Tuning a nanobody against a bacteriocin immunity protein

The starting design is a 123-residue nanobody that sits against the helices and C-terminal tail of a bacteriocin immunity protein from Companilactobacillus. All structures and binding changes described here are computed predictions, not laboratory measurements.

Target sequence: MNKLETENNIKKSQELIKALEDLLIKRDDYKTNSGLQDITDVLEQVNKTVAKNKYPERLISKLVSYIYSMGPANKIFFPKDQESLINDLGVIGQKAGNAGLYYASFDTKADFFKGL

Starting nanobody: QVQLQESGGGLVQAGGSLRLSCTASGRTDDINAMGWFRQAPGKDREFVAAIRWNGGITDNAGSVKGRFTISRDNAKNTVYLQMNSLKPEDTAVYYCAARALLPGLLGIFKYYWGQGTQVTVSS

Predicted complex (target, then binder):
Amino acid sequence: MNKLETENNIKKSQELIKALEDLLIKRDDYKTNSGLQDITDVLEQVNKTVAKNKYPERLISKLVSYIYSMGPANKIFFPKDQESLINDLGVIGQKAGNAGLYYASFDTKADFFKGL
Amino acid sequence: QVQLQESGGGLVQAGGSLRLSCTASGRTDDINAMGWFRQAPGKDREFVAAIRWNGGITDNAGSVKGRFTISRDNAKNTVYLQMNSLKPEDTAVYYCAARALLPGLLGIFKYYWGQGTQVTVSS
């Protein structure tokens, strides 16, 4: 993948991340669902760091896997507009190829300090 | 590495107020939440309050709800715990905690702890 394609993917990822975060924050259940809140914390961190990441598309693939792991674990159902943004991020993540298939273990339990 | 320094503890009469402060230093860019815990003699450490950077969302333990307020100074890496209507049962060492999400470690949070500050509420 050439440098211009990667720069395009970074810019598009940041746009999609911002759009998704804005929709999640507006949900009626946002202030009472720690899983949604953790997703937006992760979205903000990725938005800040994707341009400096050595493998940006691989990071986006990992982000999509995280979001879809957090959904079922925290009873989060994504309406069509939110799902469409996650899927568009998934298209970018697929450009990582086999390197993007690496799965890290995620802690999907969203206790927000209480389990310490 | 992150260091946390608490201040503001001391001795206060029941019904009084104290304000605790916690300042983070070091590599603070990845911190996305801070909070307070406390441990009374002979008891387990318990959650008191936390504030999330994103959205400014706060949470308080039921035992302090309505009496304690956590807040953040946006210009500083500092959180405050305003403690009102203090009771002898609030006597404890109060610990600051910070939560960080390091780049590339999605969903794996790292926690840092302060040394603690003593709060003593006399009857």

Residues are numbered sequentially along each chain, not by an antibody scheme. The nanobody's R52 and R99 form salt bridges with target D38 and D41, while its CDR3 loop reaches across the neighbouring helical surface. Binder A33, F37, F47, A50, Y111 and W113 gather around F112, F113 and L116 in the target's tail. This design is the current lead at the outset, and every substitution is in the nanobody.

1. What happens with R99K and F109W in CDR3, where R99 pairs with target D38 and D41 and touches F112 and F113, while binder F109 rests against target D38? Computed binding goes down sharply. The candidate cannot be placed reliably on the target. Lysine may lack the reach of arginine, or tryptophan may be too bulky, but the effects cannot be separated.

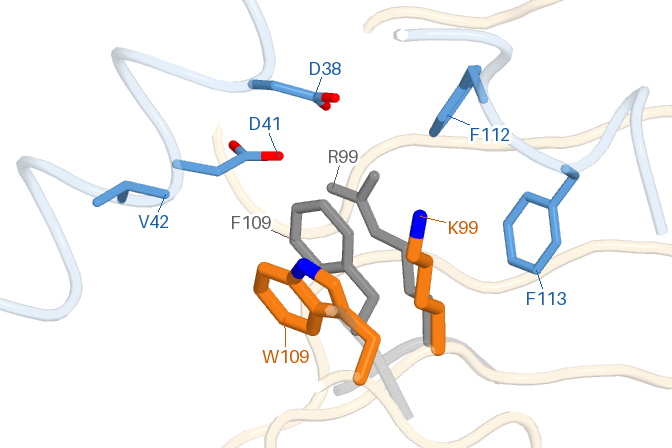
R99K and F109W near target D38, D41, F112 and F113, with old side chains in gray, new ones in orange and target residues in blue. In every panel, a dashed line is a polar contact in that particular model; the discussion ignores those that don't recur across predictions.

2. How does F109W, beside target D38, fare with N54R, which replaces a CDR2 asparagine hydrogen-bonded to target E21 and T40? The pair is predicted to weaken binding greatly, and the starting design stays. No dependable binding geometry emerges. Both candidates so far share F109W, which makes it a suspect without proving it responsible.

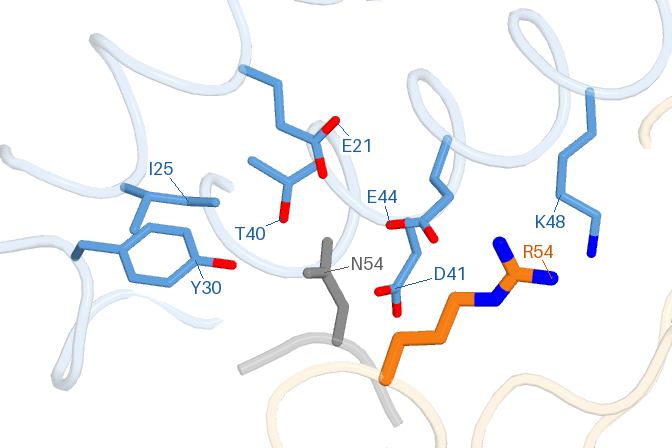
N54R beside target E21, T40, D41 and E44.

3. What does L106V do to a CDR3 position that contacts target V42, V46, L59, K62 and L63? Predicted binding is much stronger, and this candidate becomes the current lead. Valine keeps target L59 and K62, gives up the others and gains Y66. The shorter, branched side chain may let the loop settle more comfortably against the helices, which would fit binder F109 now reaching target D107.

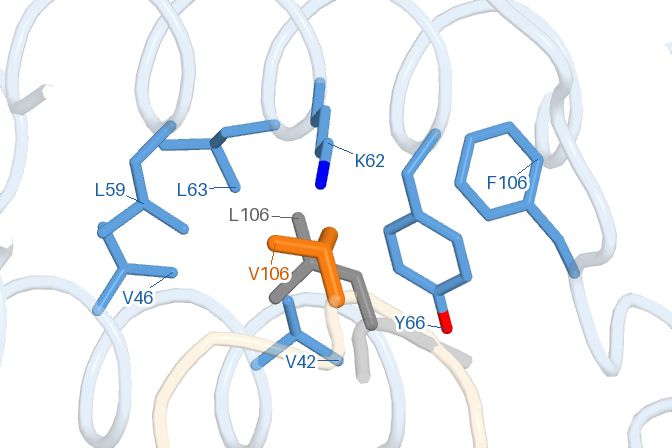
L106V among target V42, V46, L59, K62, L63 and Y66.

4. With V106 carried forward, what follows from F109M, where the phenylalanine touches target D38 and D107 and hydrogen-bonds to the latter through its backbone? The substitution is expected to hurt badly. Methionine only grazes target D38, and binder A97, P103 and V106 lose contact with target F113, T49 and L59, respectively. The rigid ring probably braces CDR3 in a way a flexible chain cannot.

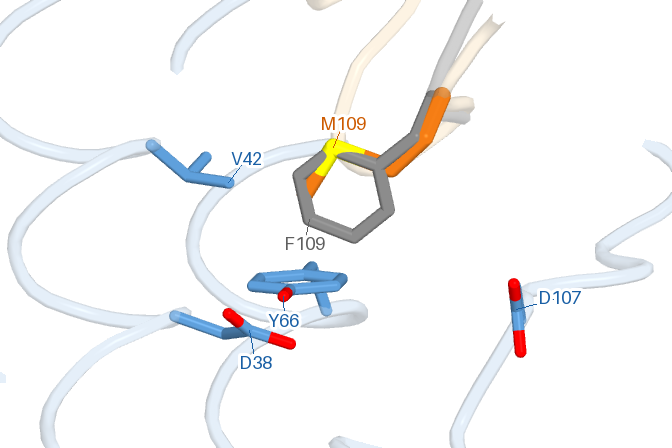
F109M near target D38, V42, Y66 and D107.

5. What about R52V with L102F, when R52 pairs with target D38 and D41, hydrogen-bonds to S34 and Q37 and touches F112, and the binder's L102 backbone bonds to target Q45? Computed binding drops steeply. The resulting complex is too uncertain to read. Valine can supply neither the arginine's charge nor its side-chain hydrogen bonds, a plausible cause, although L102F may contribute.

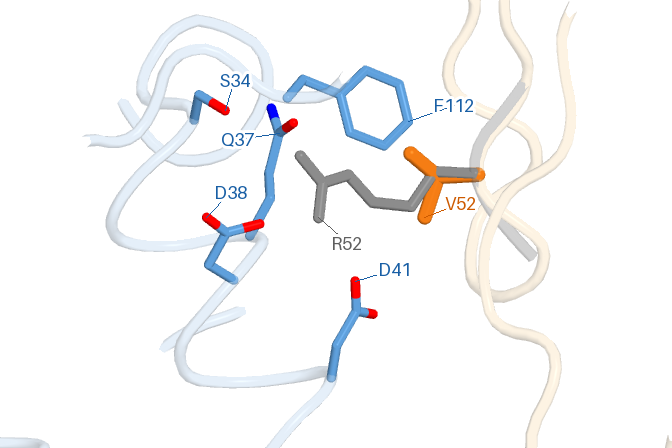
R52V facing target S34, Q37, D38, D41 and F112.

6. How do L102T and Y111V combine, given L102's backbone bond to target Q45 and the tyrosine's contact with target F113 and L116? They are expected to reduce affinity substantially. The nanobody finds no convincing position. Valine may be too short to cover the tail, and threonine may alter the loop's shape, but neither is tested alone.

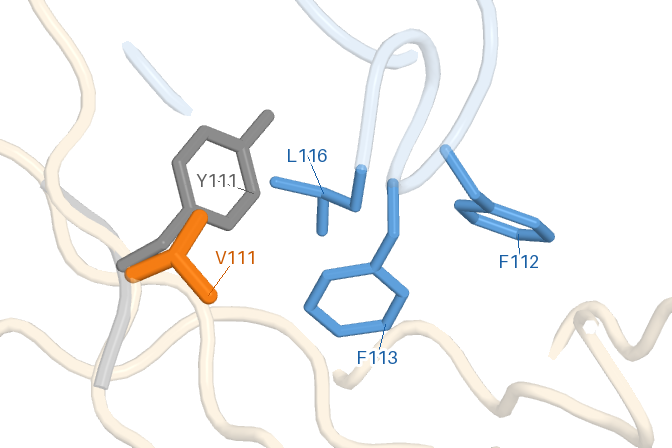
Y111V beside target F112, F113 and L116.

7. What is the effect of G35S, at a CDR1 glycine that just brushes target F113? Predicted binding is far weaker. Serine makes no consistent target contact, and binder F47 and A97 both lose touch with target F113. The glycine seems to leave room that lets this ring nestle against the nanobody, so even a small side chain may intrude.

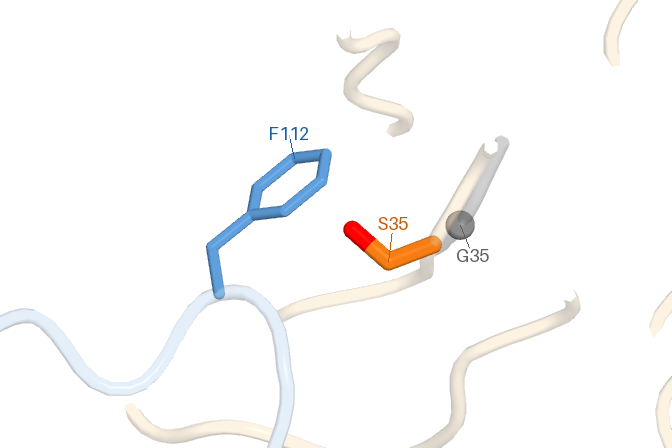
G35S with target F112.

8. What comes of R99Y and L102H, which replace an arginine engaging target D38, D41, F112 and F113 and a leucine whose backbone bonds to target Q45? Together they are predicted to weaken binding severely. No trustworthy contacts can be assigned. Tyrosine offers a flat surface but cannot form the salt bridges, a likely cost that is entangled here with the histidine's effect.

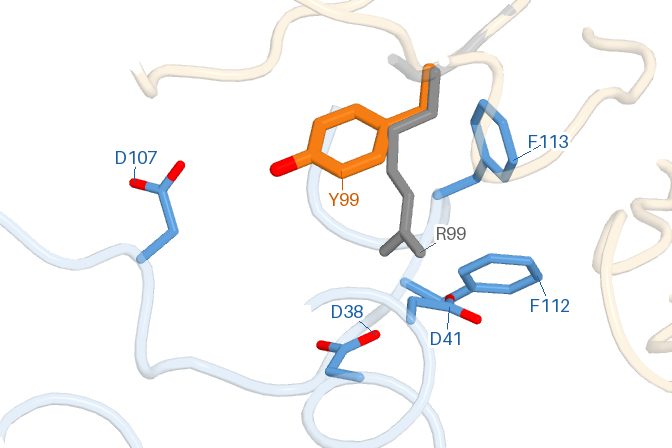
R99Y among target D38, D41, D107, F112 and F113.

9. How does the charge reversal D30R play out at a CDR1 aspartate in only glancing contact with target K48? Computed binding goes down by a wide margin, leaving the nanobody's placement uncertain. Repulsion between arginine and that lysine is possible, as is a change in loop shape, but so faint a contact does not explain the size of the loss.

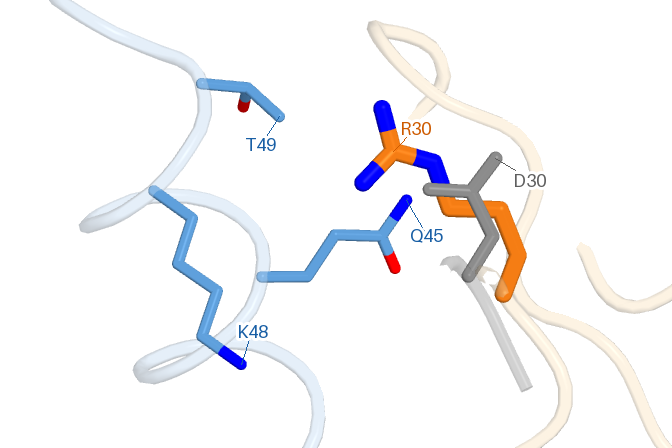
D30R near target Q45, K48 and T49.

10. What does Y111G do on its own, at the tyrosine lying against target F113 and L116? It is expected to reduce affinity greatly. The candidate has no well-defined fit to the target. Glycine removes the whole side chain and loosens the backbone, so lost hydrophobic contact and a less ordered CDR3 are both reasonable explanations.

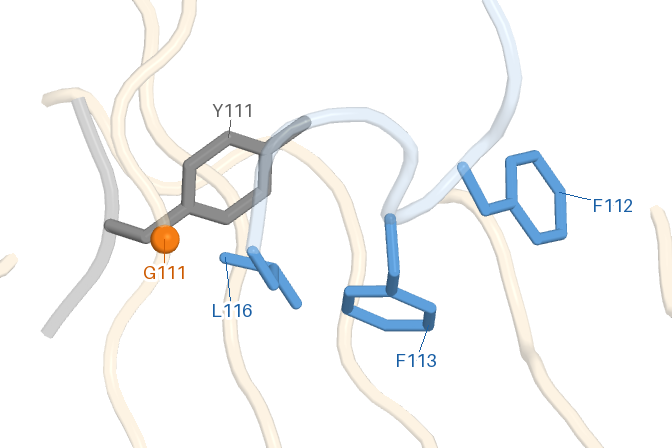
Y111G next to target F112, F113 and L116.

11. What happens when A33P, at an alanine touching target F112 and F113, accompanies V106W, at the valine touching target L59, K62 and Y66? Predicted binding is much weaker, and no reliable arrangement is found. Proline could distort the backbone beside the target's tail, while tryptophan could crowd a site where valine is preferred to leucine. Either might suffice.

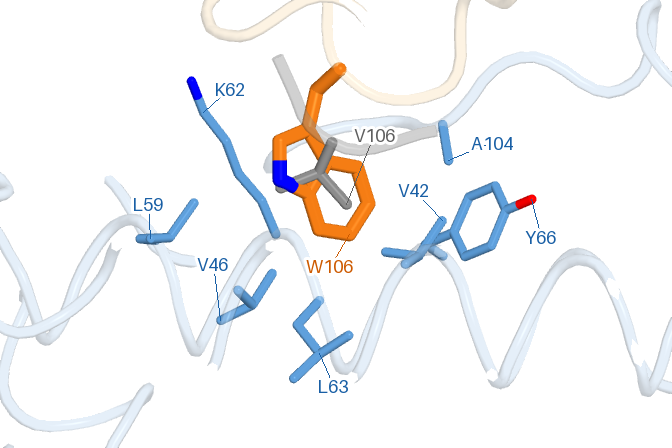
V106W among target V42, V46, L59, K62, L63 and Y66.

12. How does L102G fare, where the leucine meets target Q45 through a backbone hydrogen bond? Computed binding falls a long way. Glycine holds no lasting contact, and binder A97, L101 and V106 lose target F113, D41 and L59, respectively. Added flexibility probably unsettles CDR3: a backbone contact can still depend on the side chain that shapes the backbone.

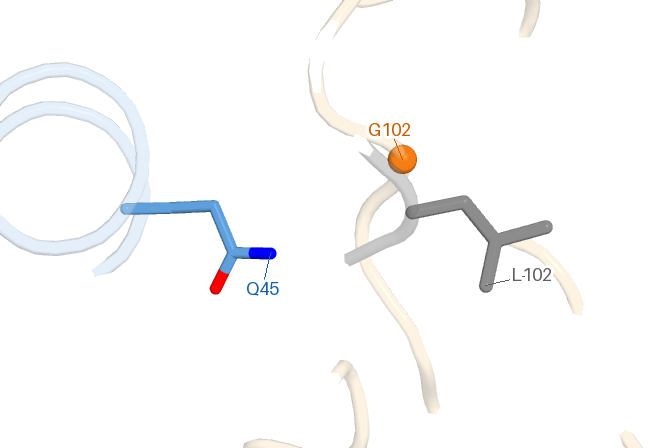
L102G beside target Q45.

13. What results from F109T with Y111W, which replace the ring against target D38 and D107 and the ring against target F113 and L116? The combination is expected to hurt considerably. Its contacts cannot be read with confidence. Threonine may forfeit the same bracing that methionine seemed to, and the larger tryptophan may not fit beside the tail, though their shares are unknown.

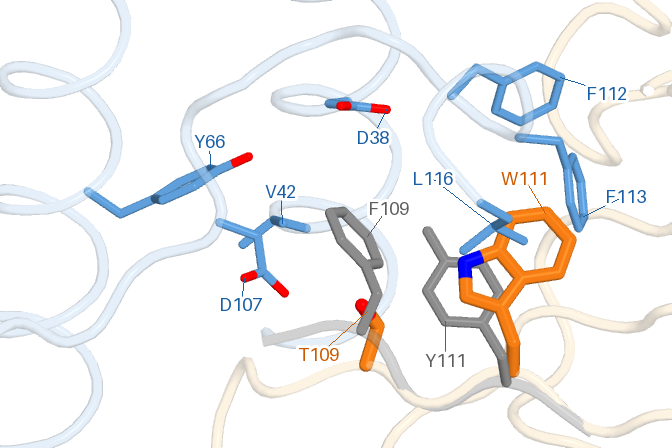
F109T and Y111W with target D38, D107, F113 and L116.

14. What about L102H with I108T, where the leucine's backbone bonds to target Q45 and the isoleucine leans on target S105? This pair is predicted to weaken binding markedly. The candidate's position on the target is unresolved. Both substitutions make hydrophobic CDR3 residues more polar and might disturb the loop's own packing, but the sparse target contacts offer little explanation.

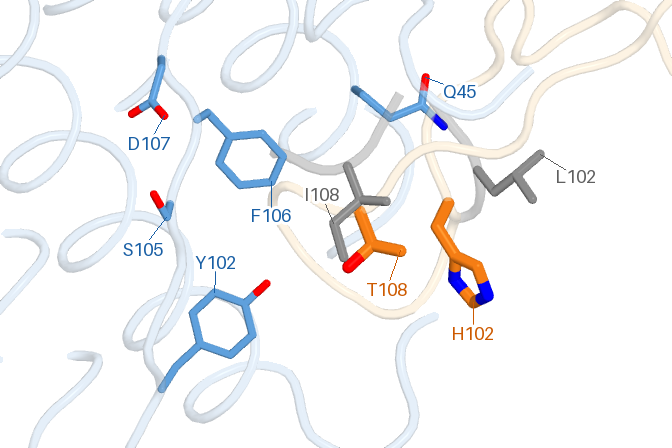
L102H and I108T near target Q45, S105, F106 and D107.

15. How does the interface respond to A50L and Y111V, given that the alanine touches target F112 and F113 and the tyrosine touches target F113 and L116? Computed binding goes down heavily. Leucine now meets target F113 and K114, and valine meets target F112 and L116. Binder A33 and F47 lose target F113, and binder R52 loses target F112. Redistributing bulk appears to shift the tail from its seat.

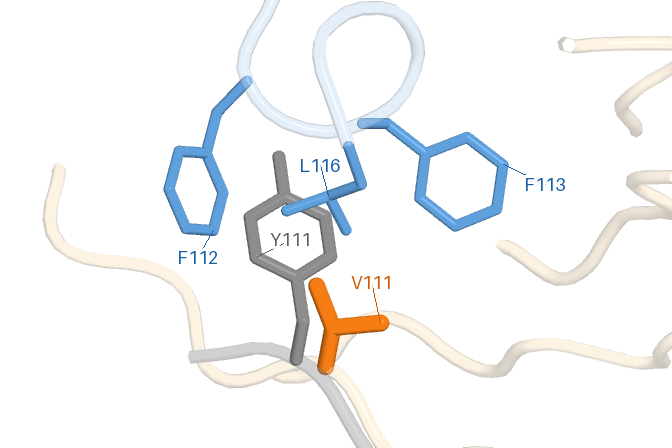
Y111V alongside target F112, F113 and L116.

16. What follows from I57F and L101I, where the CDR2 isoleucine touches target Y30 and Q37 and the CDR3 leucine touches target D41, V42 and Q45? They are expected to enhance affinity, and both join V106 in the current lead. F57 keeps its partners and adds target K31, while I101 keeps its own and adds a backbone hydrogen bond to target Q45. Binder R52 gains a bond to the backbone of target Q37, and binder F109 reaches target V42. The fit seems snugger, though neither substitution can be credited alone.

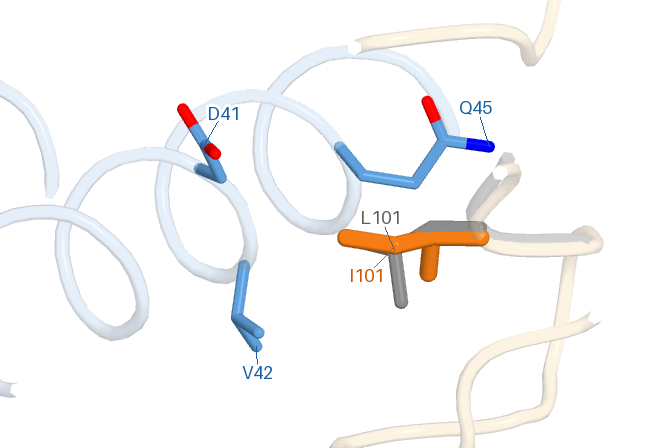
L101I against target D41, V42 and Q45.

17. What do D30N and R99I do, now that D30 hydrogen-bonds to target Q45 and the arginine still engages target D38, D41, F112 and F113? Predicted binding is far weaker, with no clear docking geometry. Isoleucine cannot pair with the aspartates, which is a likely cause, but like the other replacements of R99 it comes with a second substitution.

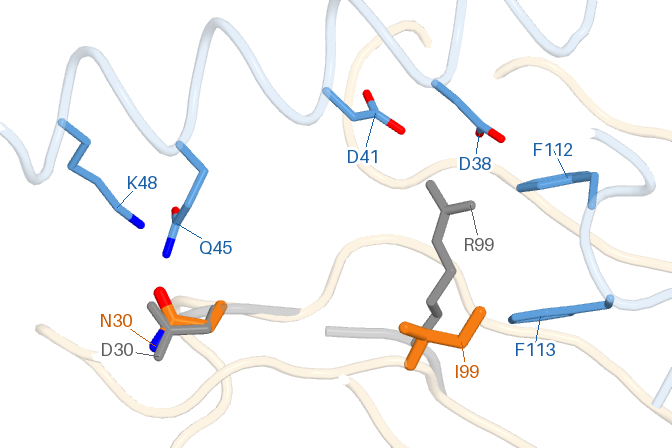
D30N and R99I near target D38, D41, Q45, K48, F112 and F113.

18. How does R52K fare, where arginine pairs with target D38 and D41, hydrogen-bonds to S34 and Q37 and touches F112? Computed binding goes down sharply, so the current lead stands. Lysine keeps both salt bridges and touches target Q37, but loses the hydrogen bonds to target S34 and Q37 and the contact with F112. Binder F57 also parts from target Y30, K31 and Q37. Charge alone appears insufficient, probably because arginine's broad guanidinium group can serve several partners at once.

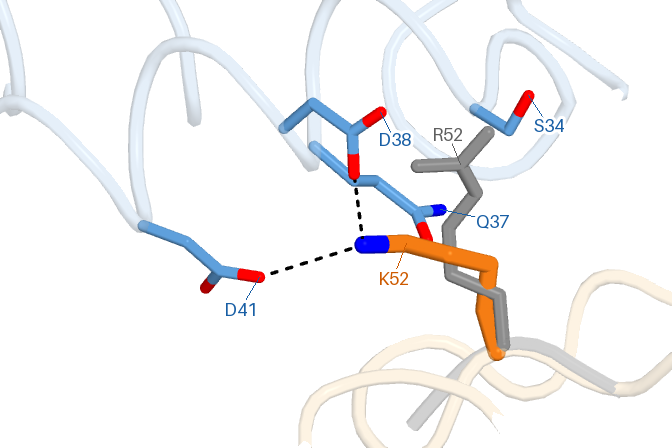
R52K facing target S34, Q37, D38 and D41.

The best design overall carries I57F, L101I and L106V. Its predicted binding is much stronger than that of the starting design, and its interface is modelled with confidence.

Final nanobody: QVQLQESGGGLVQAGGSLRLSCTASGRTDDINAMGWFRQAPGKDREFVAAIRWNGGFTDNAGSVKGRFTISRDNAKNTVYLQMNSLKPEDTAVYYCAARAILPGLVGIFKYYWGQGTQVTVSS

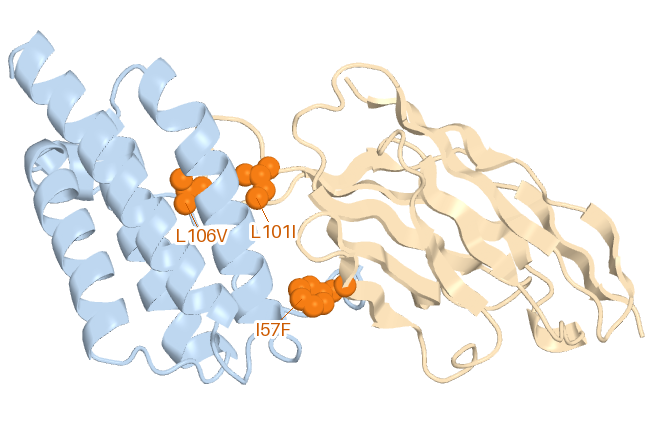
The whole final complex, with the target in pale blue, the binder in pale orange and the side chains that differ from the start as orange spheres.

The predictions favor a binder that meets the target's acidic D38 and D41 with arginines at positions 52 and 99. The evidence is direct at 52, where even lysine falls short, and only suggestive at 99. Around target F112, F113 and L116, they favor small binder residues at 33, 35 and 50, bordered by aromatic ones. Single substitutions support binder G35 and Y111, whereas the case for A33 and A50 rests on paired changes.

Along the target's helices, the predictions favor hydrophobic side chains of well-matched size: a compact valine at binder position 106, phenylalanine at 109, and phenylalanine at 57 together with isoleucine at 101. They argue against adding bulk where the target's tail sits, removing the binder's rings at 109 or 111, placing glycine at 102, or exchanging the aspartate at 30 for arginine.